Side-chain replacements in a minibinder against a Lactobacillus DUF3791 protein

The target is a DUF3791 domain-containing protein from Lactobacillus.

Target sequence: MFELYKNGELITTIESPEEFILKQCLYEGLDKFIKIYSFPKAEDFIEYVFDNSWCLEEACMDLIESVYEVKEC

Starting binder sequence: QPPLPTTRLAREREMRKVTRRMDEWQRKIQAVRQAGGAQAAAKIARLKRYFLYALARLADLFEANGIHDFSPLDRLYREVVLQ

Modelled complex:
Amino acid sequence: MFELYKNGELITTIESPEEFILKQCLYEGLDKFIKIYSFPKAEDFIEYVFDNSWCLEEACMDLIESVYEVKEC
Amino acid sequence: QPPLPTTRLAREREMRKVTRRMDEWQRKIQAVRQAGGAQAAAKIARLKRYFLYALARLADLFEANGIHDFSPLDRLYREVVLQ
């Protein structure tokens, strides 16, 4: 269980980093999503997921930490 | 966990990718220790768990490729996880 903060405010609580990343991509749309996480192009995100498929939970947490402050609870 | 790649060459490539992620997590552990803060212990514990998962993946890759000397993995465990 993880709490996600931005600018000191609690945004949400999540259990699955990969589920959060997938849902955020679907909700924001791919073009906005890749800008949030600073990918140059959609291909770079797809490659990131493919290259890290063996550690997807951990890789998604790395993305989340690049944008949010994460507190494990 | 996805299955292991089916060829020796593909497993060797994955060993290199896993090692790069381990290096990244080790560097993050060091940075968190230097920065400190109220969340440092929790972040380090989480990064050590990620490192442990990578060691388990490497051990599976070693065994699949006929590598039975796990002493490099034992050394990494002692240097990173037990520290």
């Amino acid at each position: 269980m993880f709490e996600l903060y931005k600018n000191g405010e609690l945004i949400t609580t999540i259990e699955s980093p990969e589920e959060f990343i997938l849902k955020q991509c679907l909700y924001e749309g791919l073009d906005k999503f890749i800008k949030i996480y600073s990918f140059p192009k959609a291909e770079d995100f797809i490659e990131y997921v493919f290259d890290n498929s063996w550690c997807l939970e951990e890789a998604c947490m790395d993305l989340i930490e690049s944008v949010y402050e994460v507190k494990e609870c | 966990q996805p299955p292991l790649p089916t060829t020796r060459l593909a497993r060797e490539r994955e060993m290199r990718k896993v090692t790069r992620r381990m290096d990244e997590w080790q560097r993050k552990i060091q940075a968190v220790r230097q920065a400190g803060g109220a969340q440092a212990a929790a972040k380090i514990a989480r990064l050590k768990r990620y490192f442990l998962y990578a060691l388990a993946r490497l051990a599976d890759l070693f065994e699949a490729n006929g590598i039975h000397d796990f002493s490099p993995l034992d050394r990494l465990y002692r240097e990173v996880v037990l520290q």

All structures and effects on binding described here come from computation, not from experiment.

The first step makes the replacement A54I in helix 2 of the binder, where Ala54 rests against the target's Trp54. With isoleucine introduced, the prediction is looser binding. The variant cannot be placed reliably on the target, perhaps because a branched side chain crowds the indole ring. The starting design remains the parent sequence, on which the next replacement is made.

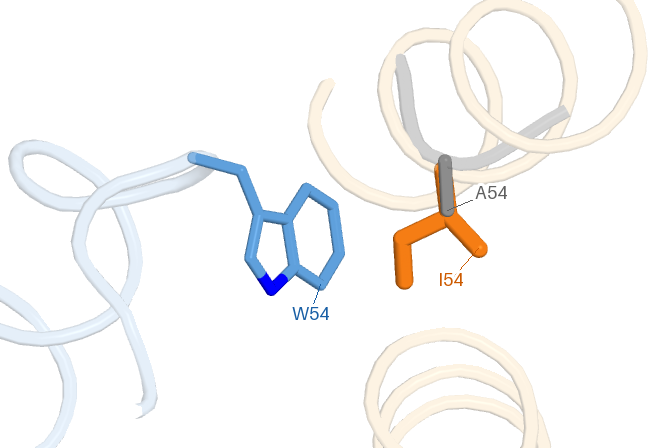
A54I overlaid on the parent pose, with the old side chain in gray, the new one in orange and target Trp54 in blue. In every panel, a dashed line is a polar contact in that particular model; the text goes by what most predictions agree on, which may be fewer bonds.

Step 2 is Y53S, at a helix 2 tyrosine that lies against the target's Glu58. The variant's affinity is estimated to be much higher than that of the parent sequence. The serine forms a hydrogen bond to Glu58, while binder Arg46 loses contact with target Met61. A small polar group probably fits beside the carboxylate more easily than a bulky ring. Y53S is carried forward.

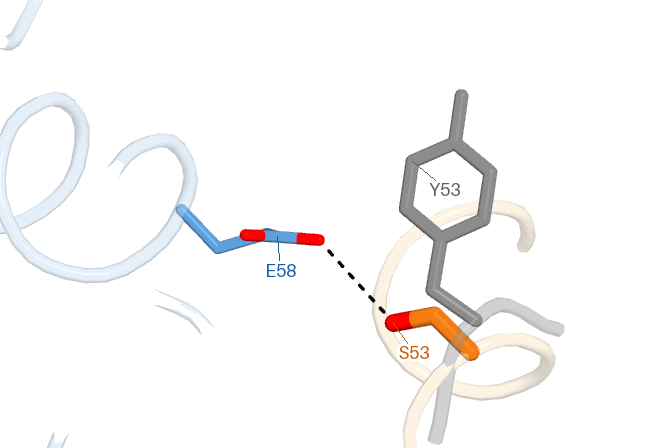
Y53S beside target Glu58.

Step 3 combines K17N, R21A and R46N. Binder Lys17 pairs with target Asp51, and binder Arg46 with target Glu65 while touching Phe2. Binder Arg21 hydrogen-bonds to target Tyr48 and Asn52, contacts Trp54 and Ala59, and pairs with Asp62. As modeled, the combination appears to impair binding severely. No dependable complex emerges, plausibly because three salt bridges to an acidic surface go at once, though their shares cannot be separated. The parent sequence is kept.

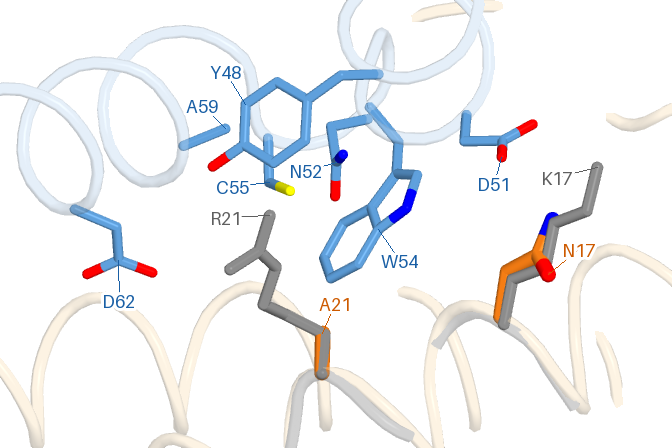
R21A and K17N overlaid on the parent pose, near target Asp51, Asn52, Trp54 and Asp62.

Step 4 makes R46D alone, at the helix 2 arginine that meets the target's Phe2 and Glu65. Versus the parent sequence, the variant is predicted to bind far worse. Its position on the target is uncertain. Aspartate would be repelled by Glu65 and is probably too short to reach Phe2, so the result suggests a need for charge, length or both. Arg46 stays.

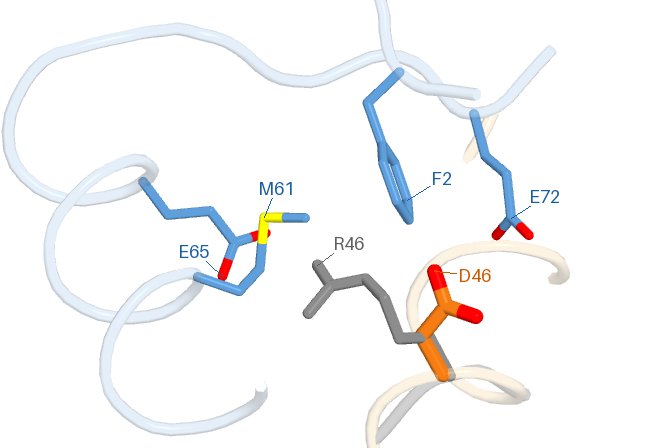
R46D overlaid on the parent pose, with target Phe2, Met61, Glu65 and Glu72.

In step 5, A42L enlarges a helix 2 residue that only grazes the target's Glu72. Assuming the binder acquires this leucine, the complex is expected to be more stable. Leu42 itself still makes little contact, but binder Gln39 gains a hydrogen bond to the Glu72 backbone, binder Lys28 gains a salt bridge to target Glu65, and binder Arg49 loses its bridge to Glu72. The benefit may be indirect, through a small shift in how the helices sit. A42L joins the parent sequence.

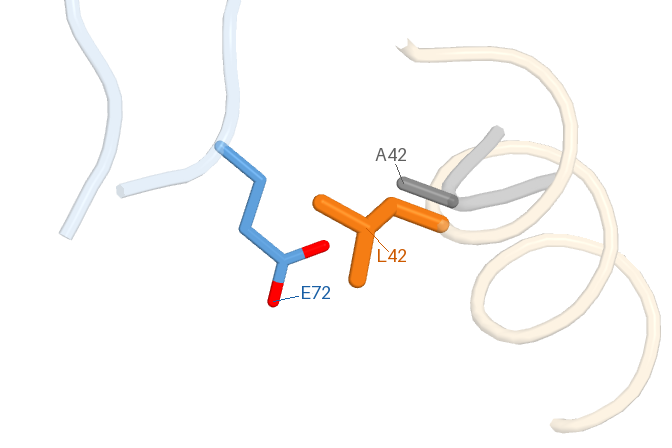
A42L beside target Glu72.

Step 6 brings together Q1R, R46K and R49Y. Binder Gln1 and Arg49 lightly brush target Trp54 and Glu72, respectively, while binder Arg46 lies against target Phe2 and Met61 and pairs with Glu65. If we introduce all three, we see much looser predicted binding. No reliable binding mode is found. Lysine keeps the charge at position 46 but may not reproduce arginine's reach, although either other replacement could be responsible. None is retained.

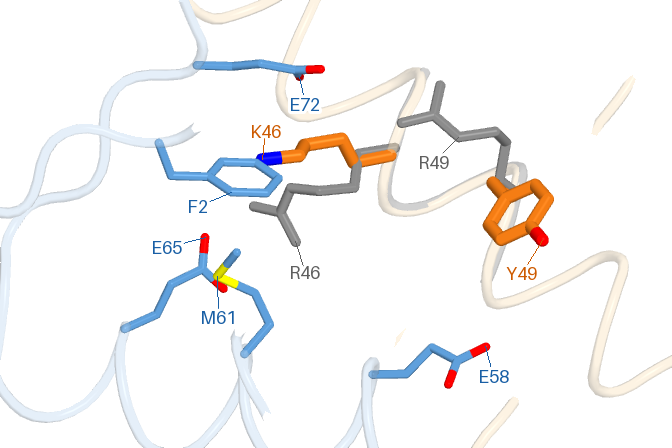
R46K and R49Y overlaid on the parent pose, near target Phe2, Met61, Glu65 and Glu72.

Step 7 applies A54I to the parent sequence that now carries Y53S and A42L, in which binder Ala54 still sits against target Trp54. The variant's affinity is estimated to be far lower than the parent's. Again the model cannot settle on a complex. A loss in both backgrounds supports the inference that there is little room beside this ring, and alanine is kept.

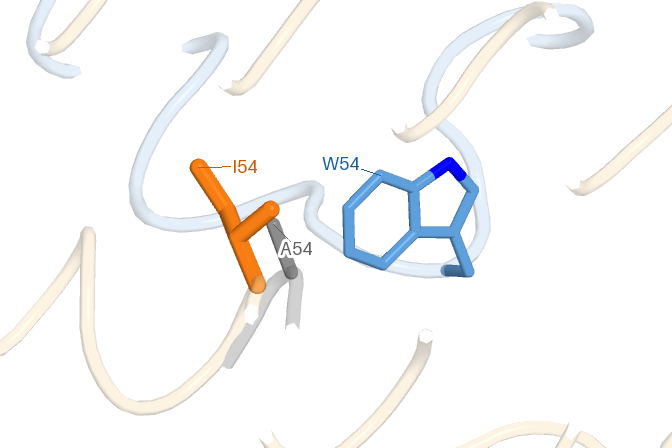
A54I beside target Trp54.

Step 8 is T6A, in the binder's N-terminal loop, where Thr6 has no lasting contact with the target. The modeled replacement appears to leave binding essentially unaffected. Alanine makes no lasting contact either, as expected of a position outside the interface. The parent sequence keeps threonine.

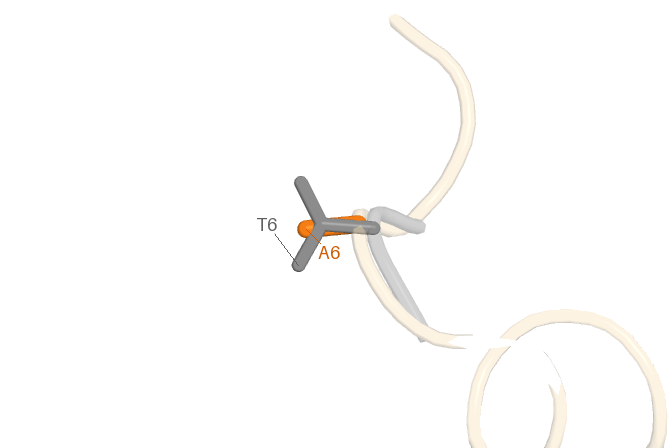
T6A, with no target residue near enough to be drawn.

Step 9, R46P, replaces the arginine that spans the target's Phe2, Met61 and Glu65. Compared with the parent sequence, this variant is computed to bind far worse. It has no well-defined placement on the target. Proline cannot form the salt bridge and, lacking a backbone amide hydrogen, may also distort helix 2. It is not adopted.

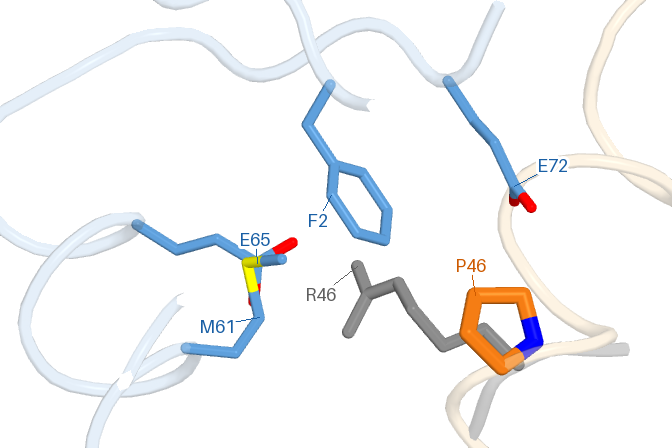
R46P overlaid on the parent pose, with target Phe2, Met61, Glu65 and Glu72.

Step 10 makes K17P in helix 1, where Lys17 lies against the target's Asp51 and forms a salt bridge with it. Should the binder acquire this proline, the complex is predicted to be much less stable. Pro17 scarcely reaches target Asp51 and Trp54, and binder Pro2 comes away from target Ser53 and Trp54, although binder Arg49 regains its bridge to target Glu72. The lost charge pair and a disturbed helix probably both contribute. Lys17 is retained.

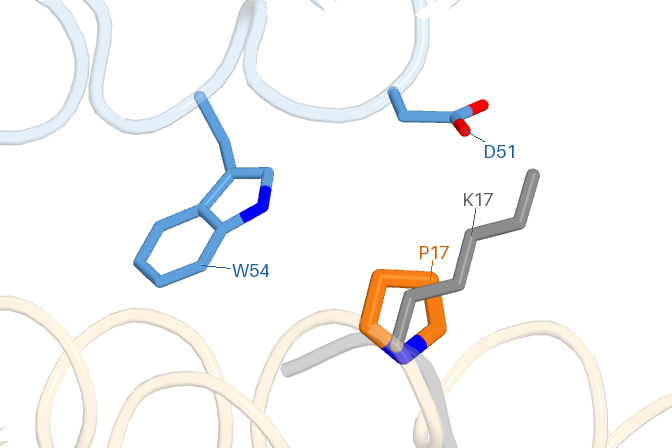
K17P with target Asp51 and Trp54.

Step 11 is R46E, again at the arginine touching the target's Phe2, Met61 and Glu65. If glutamate is introduced, the calculation gives far looser binding. No trustworthy complex results. Glutamate is longer than aspartate yet also fares badly, which suggests that extra length cannot make up for a negative charge facing Glu65. The parent sequence is unchanged.

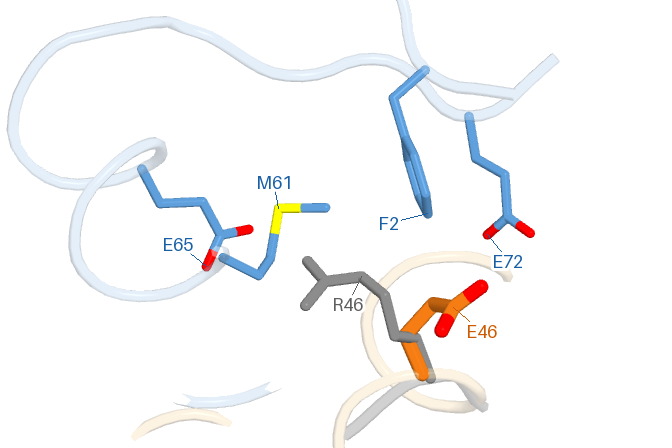
R46E overlaid on the parent pose, with target Phe2, Met61, Glu65 and Glu72.

Step 12 introduces three aromatic residues through Q1W, R21Y and R46H. Binder Gln1 skims target Trp54, binder Arg21 engages target Asn52, Trp54, Ala59 and Asp62, and binder Arg46 engages target Phe2, Met61 and Glu65. The variant's estimated affinity is far below that of the parent sequence. Its contacts cannot be assigned with confidence. Neither tyrosine nor a mostly neutral histidine is likely to maintain an arginine's salt bridge, but no single replacement can be blamed. All three are dropped.

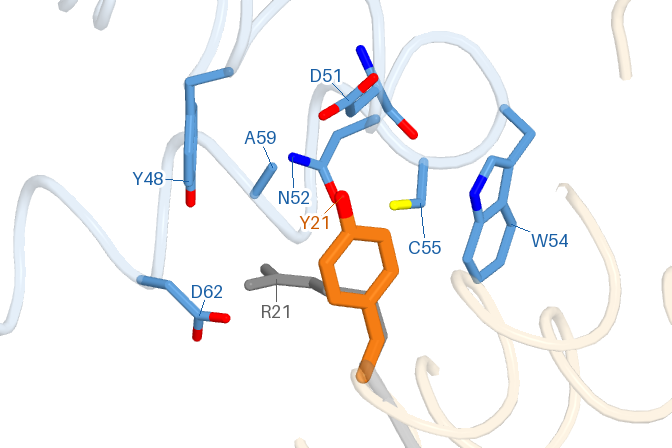
R21Y overlaid on the parent pose, near target Asn52, Trp54, Ala59 and Asp62.

Step 13 makes R57F in helix 2, where Arg57 leans on the target's Trp54. In the model, this appears to impair binding greatly. Phenylalanine still contacts Trp54, but the hydrogen bond from binder Ser53 to target Glu58 disappears. Contact alone seems insufficient here: arginine may offer a cation–π attraction to the indole, or a favorable charge near an acidic surface. Arg57 stays.

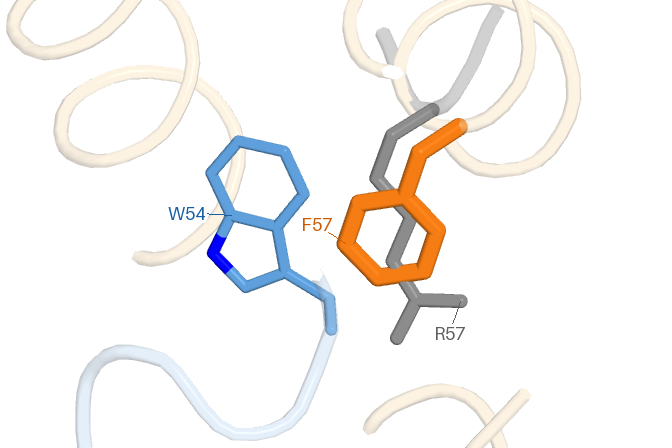
R57F beside target Trp54.

Step 14, R21N, shortens the helix 1 residue that hydrogen-bonds to the target's Asn52, lies against Trp54 and Ala59, and pairs with Asp62. Versus the parent sequence, it is predicted to bind much worse. Asparagine preserves the hydrogen bond and the Trp54 contact but reaches neither Ala59 nor Asp62. A close approach of like charges, binder Glu24 and target Asp62, also disappears without rescuing the result. Arginine's length and charge probably matter, and it is kept.

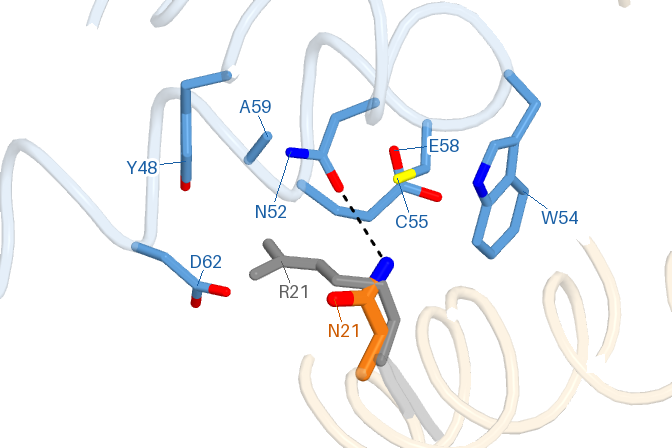
R21N with target Asn52, Trp54, Ala59 and Asp62.

Step 15 combines P2A, W25D and V32A. Pro2 in the binder's loop rests on target Ser53 and Trp54. In helix 1, Trp25 covers target Trp54, Cys55 and Glu58 and hydrogen-bonds to Asp62, whereas binder Val32 has no steady partner on the target. Assuming the binder acquires all three, the complex is expected to be more stable.

Ala2 keeps the loop contacts, while Asp25 gives up those of tryptophan and sits near the like charge of target Glu58. Binder Arg21, however, now touches target Cys55 and Glu58 and adds a salt bridge to the latter. Packing is lost between binder Lys17, Arg21 and Tyr50 and target Asp51, Ala59 and Met61, respectively. Removing the large ring may let Arg21 settle more favorably, but no replacement is tested alone. All three enter the parent sequence.

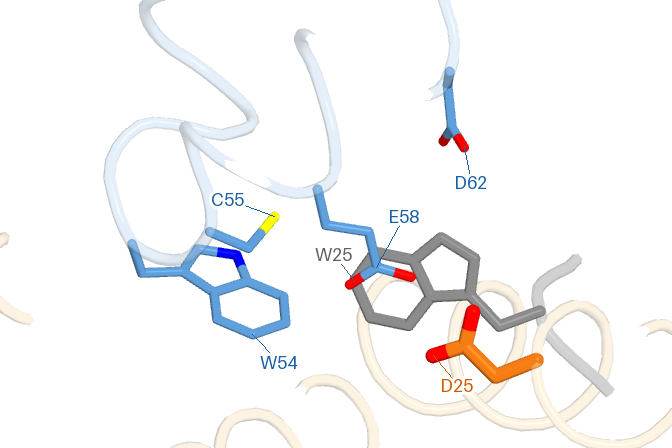
W25D with target Trp54, Cys55, Glu58 and Asp62.

Step 16 is Q39L in helix 2, where Gln39 lies against the target's Lys71 and hydrogen-bonds to the backbone of Glu72. With leucine introduced, predicted binding is much looser. Leu39 makes no persistent contact with the target. The glutamine amide probably ties this part of the helix to the target's strand, which a hydrocarbon side chain cannot do in the same way. Gln39 is retained.

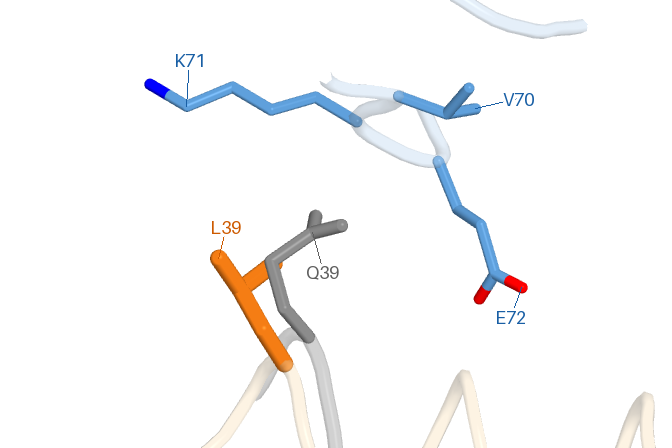
Q39L with target Val70, Lys71 and Glu72.

Step 17 makes D25N, R46Y and R49K. Binder Asp25 is near target Glu58, binder Arg46 touches target Phe2 and now bridges both Glu65 and Glu72, and binder Arg49 pairs with target Glu57. The variant's affinity is estimated to be much lower than that of the parent sequence. No convincing bound arrangement is obtained. Loss of the Arg46 salt bridges may outweigh any relief of repulsion at position 25, although the effects are not separated. The set is discarded.

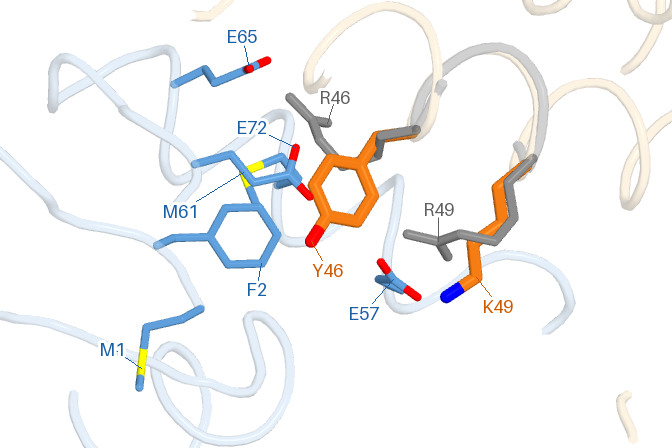
R46Y and R49K overlaid on the parent pose, near target Phe2, Glu57, Glu65 and Glu72.

Step 18 combines A2P, D25L and L42A. Binder Ala2 contacts target Ser53 and Trp54, binder Asp25 faces target Glu58, and binder Leu42 now rests on target Glu72. The modeled combination appears to weaken binding sharply. Pro2 and Ala42 keep the same partners and Leu25 lies against Glu58, so the contacts do not explain the loss. L42A undoes an earlier gain and may account for part of it. The parent sequence stands.

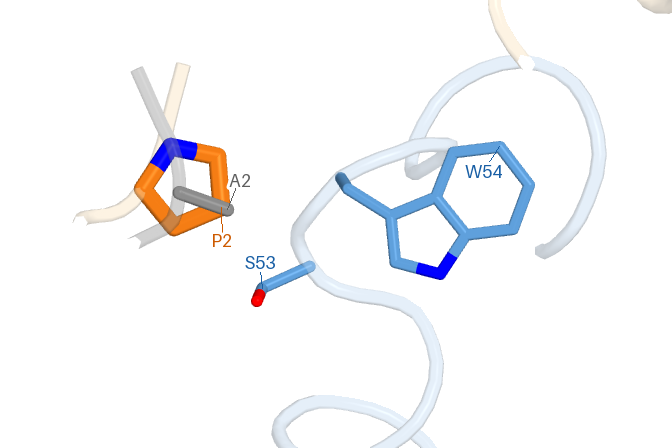
A2P with target Ser53 and Trp54.

Step 19 changes helix 2 through Q39N, Y50K and S53G. Binder Gln39 holds target Lys71 and Glu72, binder Tyr50 hydrogen-bonds to target Glu57 and lies across it and Glu58, and binder Ser53 now only grazes target Trp54. Against the parent sequence, the variant is predicted to bind far worse. Its placement is unresolved. A shorter amide, the loss of the tyrosine ring and a helix-weakening glycine could each contribute, and none is carried forward.

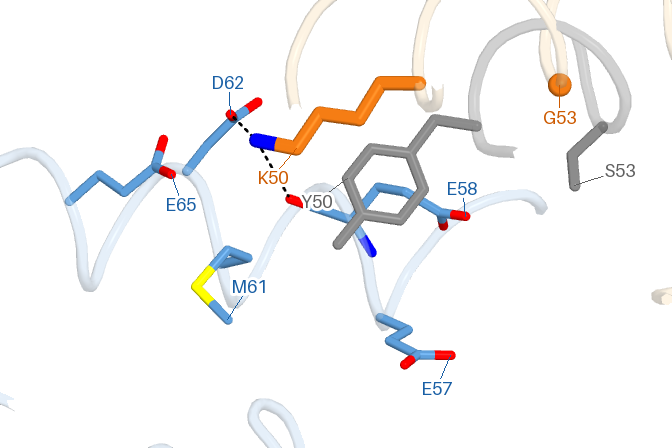
Y50K and S53G with target Glu57, Glu58 and Met61.

The best design overall is the one from step 15, carrying P2A, W25D, V32A, A42L and Y53S. It is predicted to bind far better than the starting design, and its interface is modeled with confidence.

Final binder sequence: QAPLPTTRLAREREMRKVTRRMDEDQRKIQAARQAGGAQAALKIARLKRYFLSALARLADLFEANGIHDFSPLDRLYREVVLQ

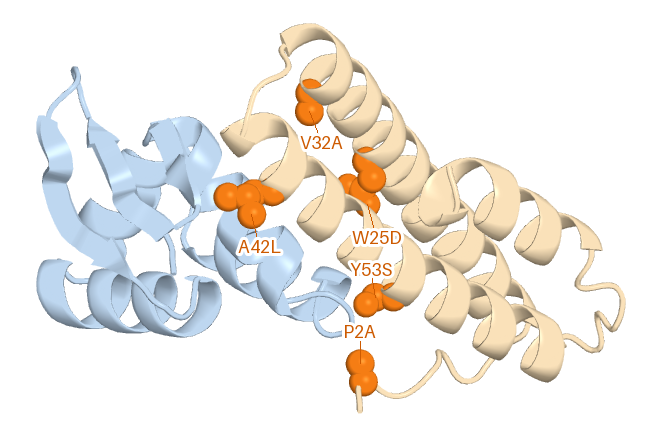
The whole final complex, with the target in pale blue, the binder in pale orange and side chains that differ from the start as orange spheres.

The predictions favor a binder that meets this target's acidic surface with long, positively charged side chains. On helix 1, Arg21 reaches target Asn52, Glu58 and Asp62, and Lys17 pairs with target Asp51. On helix 2, Arg46 spans target Phe2, Glu65 and Glu72, and every variant lacking it fares far worse. Binder Gln39 supplies an amide for the backbone of target Glu72. Binder Lys28 pairs with target Asp62, and binder Arg49 and Tyr50 engage target Glu57, though none of these three is tested alone.

Around the target's Trp54, the favored binder offers Ala2, Val18, a small Ala54 and a cationic Arg57. Serine is preferred to tyrosine at binder position 53, and leucine to alanine at 42, while aspartate at 25 is supported only together with P2A and V32A. The predictions disfavor acidic residues at binder position 46, proline in the contacting helices, a short neutral residue at 21, added bulk at 54, and hydrophobic substitutes for Gln39 or Arg57.